# Editing a minibinder against the Nuclease A inhibitor-like protein from Coemansia

Target: MDYFEALKTSQEQSPPPAAHSPLPLPAMHNVEETINYIKHTCSDLYFTSDSDEPVQIYQLSNPGLQALEASISKLSLPSAHDFAVFVAGEADNMEDFVAEKKPVAGFFERLCNQQVTEQQKQLAESLKRAFDVLTEEPGTDSACYRIGVLPNIEVYVVMLIDGQVVGIKTVSVET

Starting binder: HKSPYTAEELAEMIRILRAAYRDTRQRMREHRGDGEAMRELSELLFDTQVSSWMVYVQRRLVEEAAQ

Predicted complex (target, then binder):
Amino acid sequence: MDYFEALKTSQEQSPPPAAHSPLPLPAMHNVEETINYIKHTCSDLYFTSDSDEPVQIYQLSNPGLQALEASISKLSLPSAHDFAVFVAGEADNMEDFVAEKKPVAGFFERLCNQQVTEQQKQLAESLKRAFDVLTEEPGTDSACYRIGVLPNIEVYVVMLIDGQVVGIKTVSVET
Amino acid sequence: HKSPYTAEELAEMIRILRAAYRDTRQRMREHRGDGEAMRELSELLFDTQVSSWMVYVQRRLVEEAAQ
């Protein structure tokens, strides 16, 4: 099933033509500016594994989450198992099912080093910088989740900002 | 503030949302090739994920209040 591929081809706005410079870094804890920044920076990025897969915006957000955030003294990103339930709806009952939670640094090192054009490398580095800057503040978090059945592993690289999950999603084909 | 739901109610909501997710996935398999149906089902699947996250956040509120 191609749910995420269907989303990729739906009427998400085609990104504007690549500008000569990246967008300014978003203000701290401004979720809407963060989403717009990520949409721009991932617009022409691909993650290369055994296939080249597009990098797409990903979010779990709801208008009511900001009110709930004010009530939580400490919120962090869930375990790999709990996250797999959210995005796949399936537990780790399947053979070859992968559910892993890793720091984001390894993903960005690979993403940045594999880009072909200088413009794509600058976009990947801008995306990495956004994660680094936005998650330095208290009350934030980040993680790289690898969820799925081999050989098609979905990769979610996300931040927790104001009780909302914002980041990117791609696919790692691992044969 | 505090969650309006008990821990037991939140657990039931998670069970319901997991069932809705599985049902939506099955309906997507049944409607392969129907672009309009697939678009609608994709939106429902996404809404189910967001709802599951909201319930997770409320579960954390209940857990924190019990401390």

All structures and binding outcomes here are computed predictions, not laboratory measurements.

## R25M/W53Y

Is predicted binding to the target lower or higher after the binder edits R25M/W53Y?

Result: Much lower, and the variant cannot be placed reliably on the target. Binder R25 only grazes target A88, but W53 nestles among target L60, L65, P78, F86, L160 and V165 and hydrogen-bonds to the G163 backbone. A smaller tyrosine may fill this hydrophobic pocket poorly, though the effects of the two edits cannot be separated. The starting binder remains the working design.

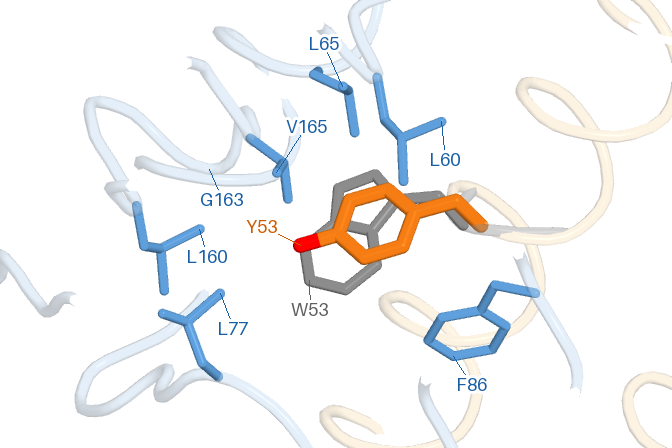
W53Y overlaid on the earlier pose, with the old side chain gray, the new one orange and target residues, including L60, F86 and G163, blue. Throughout, dashed lines are the polar contacts of just the one model drawn; some don't hold up in repeat predictions, and the text doesn't count them.

## V50Y

Does the V50Y variant lose predicted affinity for the target?

Result: Yes, a great deal. Binder V50 rests against target L60 and N62, and with tyrosine there, no dependable pose emerges. The aromatic ring is probably too bulky for the space. V50 stays.

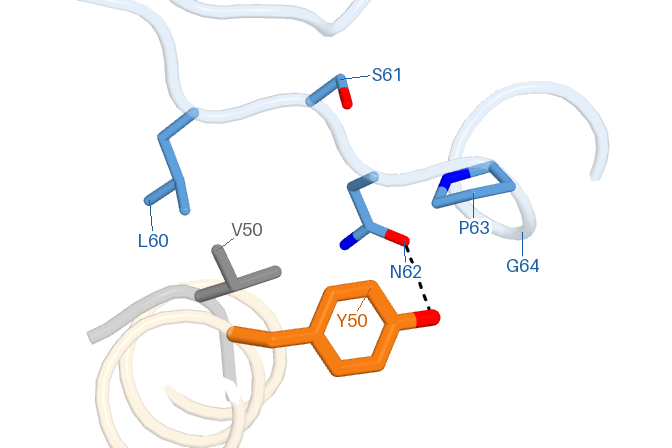
V50Y beside target L60, S61 and N62.

## Y21M

Would the Y21M variant be expected to bind more weakly than the working design, or more strongly?

Result: Much more strongly, by prediction. Binder M21 keeps the tyrosine's packing against target V87, A88 and G89 but gives up its backbone hydrogen bonds. Meanwhile, binder R25 gains a hydrogen bond to the target V87 backbone and packs against A88, and binder R18 reaches target G89. The flexible methionine may let its neighbors settle closer to the target. Y21M joins the working design.

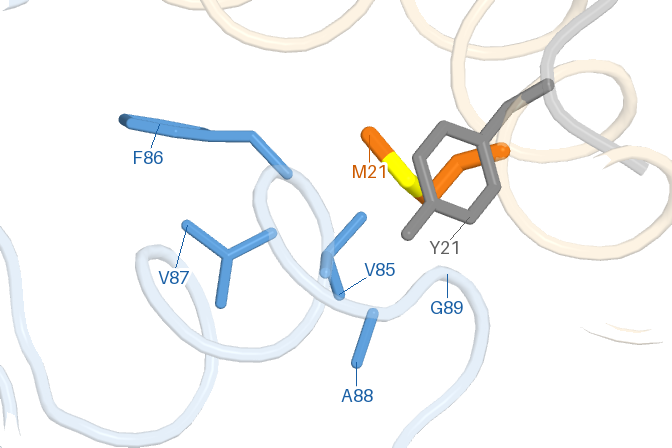
Y21M beside target V87, A88 and G89.

## R22H/R25L

Imagine a binder that differs from the working design only by R22H/R25L. How would its modelled affinity compare?

Result: Far lower, with no trustworthy pose. Binder R22 forms a salt bridge with target E90, and binder R25 forms one with target E154, alongside its contacts with V87 and A88. Leucine is uncharged and histidine mostly so, making lost charge pairing a plausible cause, though neither edit can be singled out. Both arginines stay.

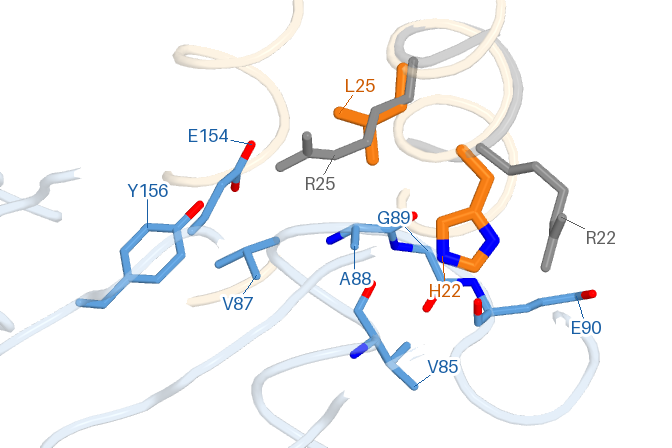
R22H/R25L overlaid on the earlier pose, near target V87, E90 and E154.

## R18D

Say we engineer R18D into the binder. Gain, loss, or no real change in predicted binding?

Result: A large loss. Binder R18 lies against target V85, G89 and E90. With aspartate, the binder adopts a different pose, in which D18 touches target G89 and hydrogen-bonds to the E90 backbone. A negative charge near that glutamate may disfavor the original arrangement. The edit is dropped.

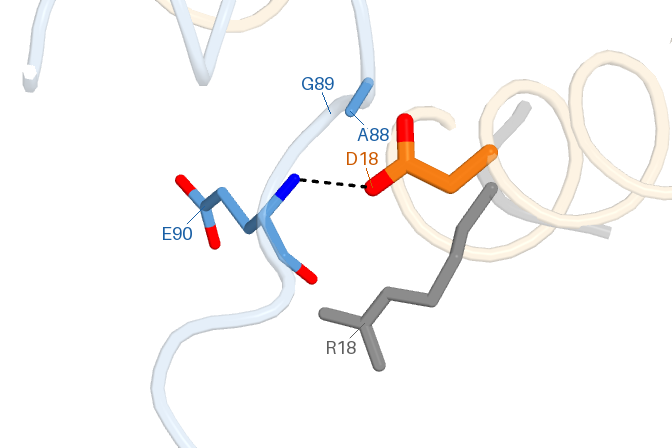
R18D near target A88, G89 and E90, with the old binder overlaid on the new pose.

## S52L

Does S52L tend to improve or spoil computed binding?

Result: It spoils it badly. The small binder S52 sits against target F86, and the leucine variant finds no convincing placement. Although leucine generally suits an aromatic neighbor, there seems to be too little room here. S52 stays.

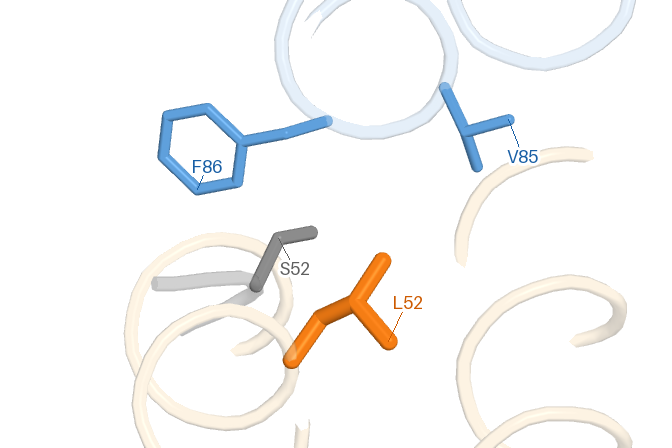
S52L beside target V85 and F86.

## L45D

Is modelled binding lower or higher after L45D?

Result: Much lower. Binder L45 only brushes target V87, and D45 makes no lasting target contact. Elsewhere, binder R25 loses its salt bridge to target E154, and binder Q49 its hydrogen bond to the target V87 backbone. The new charge may disturb these polar contacts from the edge of the interface. L45 stays.

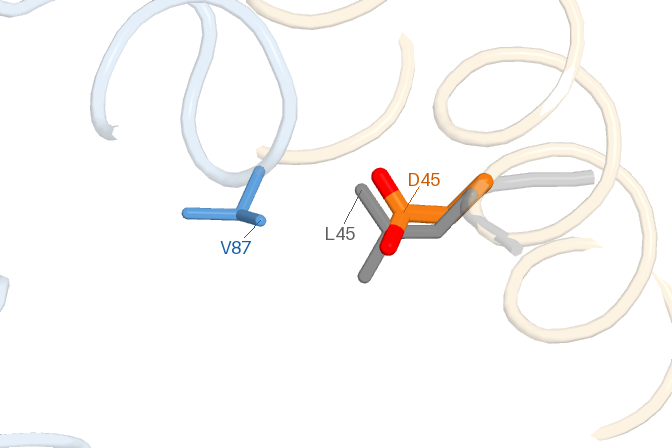
L45D near target V87.

## R25L/M54L

Does the R25L/M54L variant lose predicted affinity?

Result: Yes, heavily, and its pose is uncertain. Leucine cannot reproduce binder R25's salt bridge to target E154 or its hydrogen bond to the V87 backbone. Binder M54 lies along target N62, G64 and L65, where a branched side chain might fit differently. Either edit could be responsible, and neither is kept.

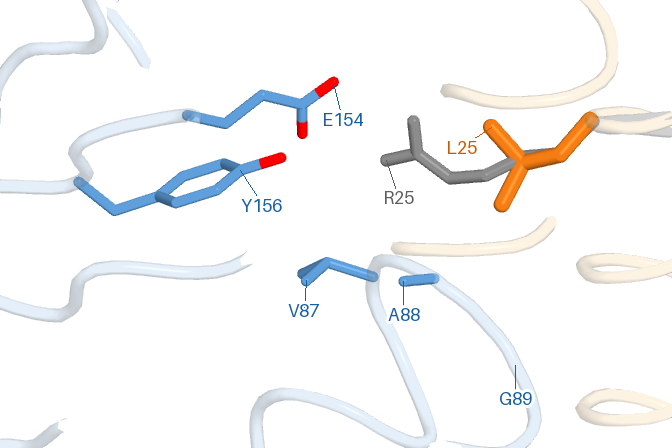
R25L overlaid on the earlier pose, near target V87, A88 and E154.

## R60Y

Would the R60Y variant be expected to bind more weakly than the working design, or more strongly?

Result: More weakly, most likely. Binder R60 leans on target L75. Tyrosine keeps that contact, packs against target K74 and hydrogen-bonds to its backbone. Elsewhere, binder V50 gains contact with target N62, while binder L61 loses target S71. These contacts do not clearly explain the decline. R60 stays.

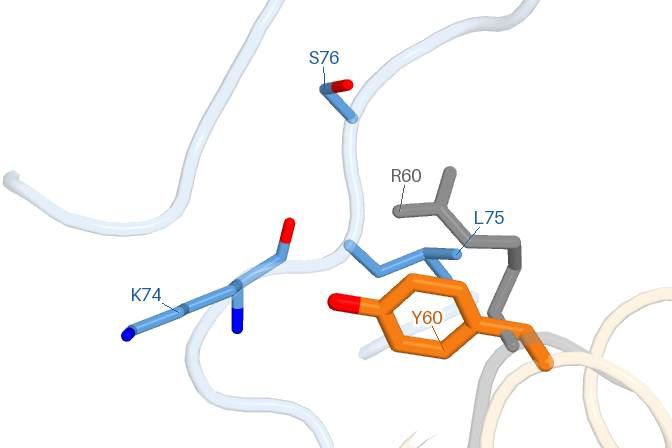
R60Y beside target K74, L75 and S76.

## R18A

Imagine the working design with only R18A changed. How would its predicted affinity compare?

Result: Higher. Binder A18 touches only target G89, giving up the arginine's contacts with V85 and E90. Binder Q58 picks up target L68 as binder L61 releases it, and binder W53 loses contact with target F86. The contacts offer no clear cause, but alanine favors helices and avoids both arginine's bulk and aspartate's negative charge. R18A joins Y21M in the working design.

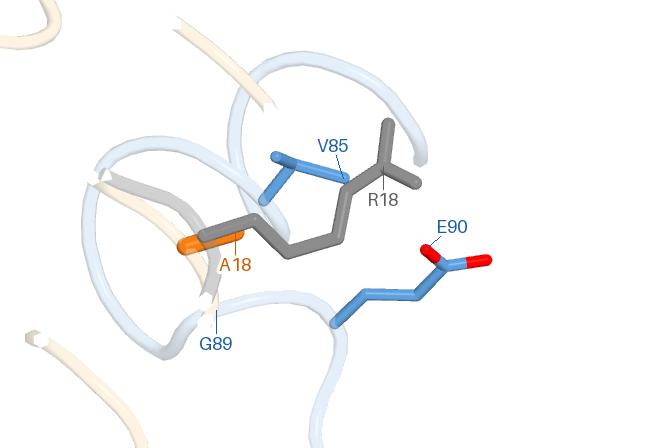
R18A near target V85, G89 and E90.

## M21V/V50L

Say we introduce M21V/V50L. Gain, loss, or no real change in computed binding?

Result: Gain. Binder V21 holds target A88 and G89 but no longer reaches V87. Binder L50 adds target S61 to the contacts with L60 and N62, and binder W53 regains target F86. Leucine may fill space that valine leaves open and tyrosine overcrowds, but the credit belongs to the pair of edits. Both enter the working design.

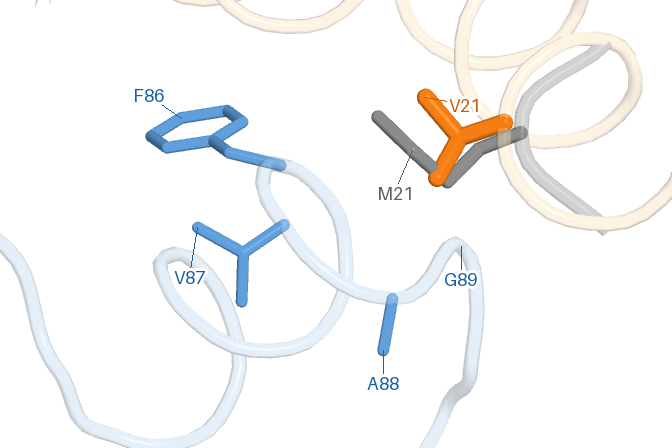
M21V beside target V87, A88 and G89.

## R22K

Does R22K tend to improve or spoil predicted binding?

Result: It seems to do neither. Binder R22 packs against target G89 and E90 and hydrogen-bonds to the G89 backbone, whereas lysine only skims A88 and G89. Binder S52 also loses touch with target F86. The arginine's particular contacts appear dispensable, at least while the positive charge remains. The working design keeps R22.

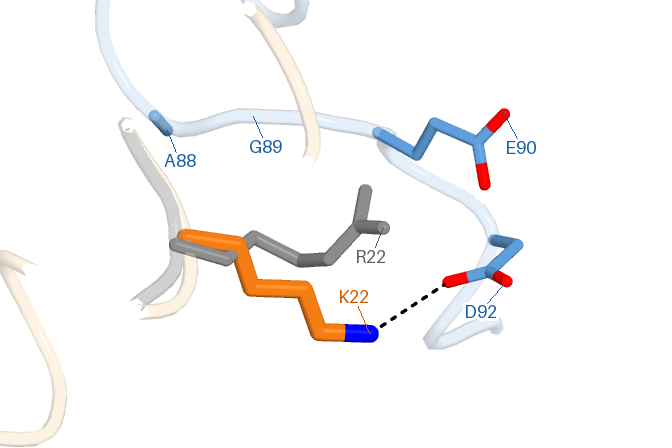
R22K near target A88, G89 and E90.

## Y56V

Is computed binding lower or higher after Y56V?

Result: Lower. The ring of binder Y56 covers target P78 and F86, while valine, apparently too short, makes no consistent contact. Binder A18 and R22 also stop packing against target G89, and binder F46 against target Q59, suggesting that the ring helps seat both helices. Y56 stays.

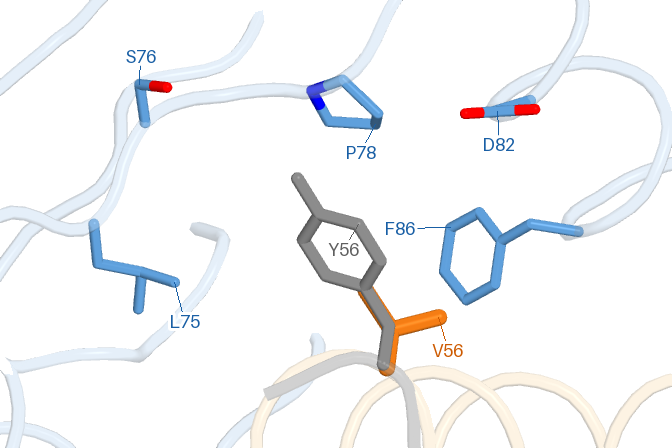
Y56V near target P78 and F86.

## V57I

Would the V57I variant be expected to bind more weakly than the working design, or more strongly?

Result: Probably neither; the predictions are roughly equal. Binder V57 meets target L65, L68 and L75. Isoleucine keeps the latter two, and binder R60 stops packing against target L75. This leucine-rich patch seems to accept either branched hydrophobic residue. V57 stays.

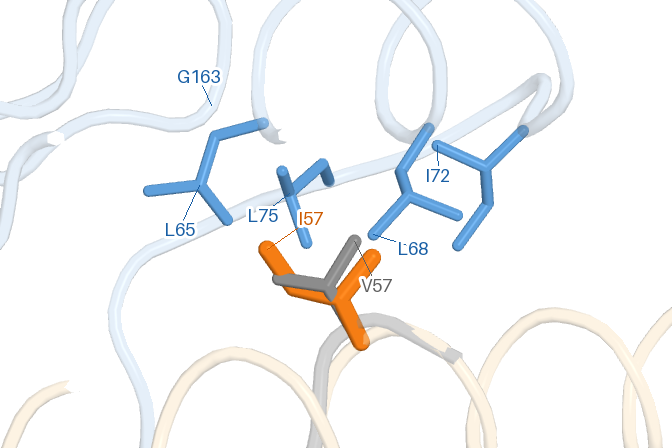
V57I among target L65, L68 and L75.

## R25L

Imagine a binder that differs from the working design only by R25L. How would its modelled affinity compare?

Result: Far lower, with no reliable pose. Binder R25 rests on target A88 and pairs with E154, despite the nearby positive charge of target K169. Removing that salt bridge probably drives the loss, and may also contribute in the two earlier variants containing R25L. R25 stays.

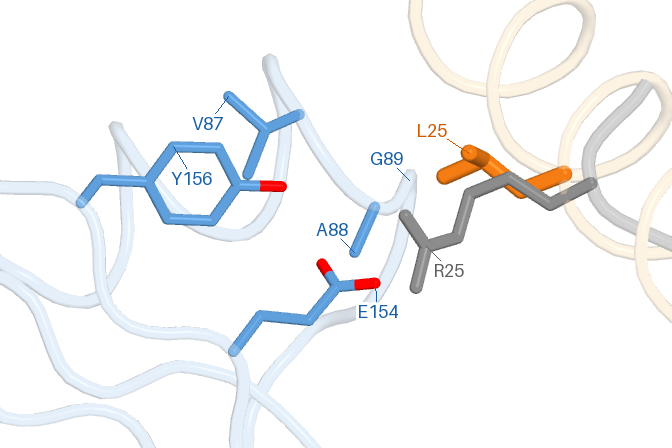
R25L overlaid on the earlier pose, near target A88, E154 and Y156.

## What the target asks of a binder

The best design carries R18A/Y21V/V50L relative to the start. It is predicted to bind far better, with a confidently modelled interface.

Final binder: HKSPYTAEELAEMIRILAAAVRDTRQRMREHRGDGEAMRELSELLFDTQLSSWMVYVQRRLVEEAAQ

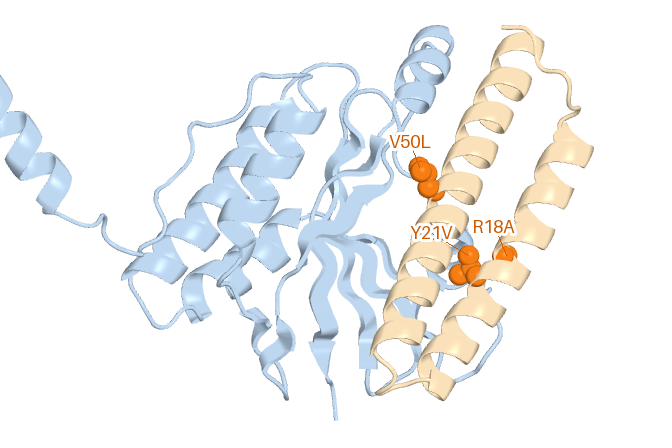
The final complex, with the target pale blue, the binder pale orange and the side chains changed by R18A/Y21V/V50L as orange spheres.

On the binder's second helix, the predictions favor hydrophobic side chains matched to the available space. W53 occupies the pocket around target L60, L65 and F86, although no variant tests it alone. Around it, the binder does best with an aromatic ring at 56, valine or isoleucine at 57, a medium aliphatic residue at 50 and a small residue at 52. Arginine is preferred to tyrosine at 60.

On the first helix, the predictions favor arginine at 25 facing target E154, alanine at 18, methionine or valine at 21 against target A88 and G89, and either arginine or lysine at 22. They disfavor aspartate at binder positions 18 and 45, leucine at 25 and 52, tyrosine at 50, and valine in place of the ring at 56.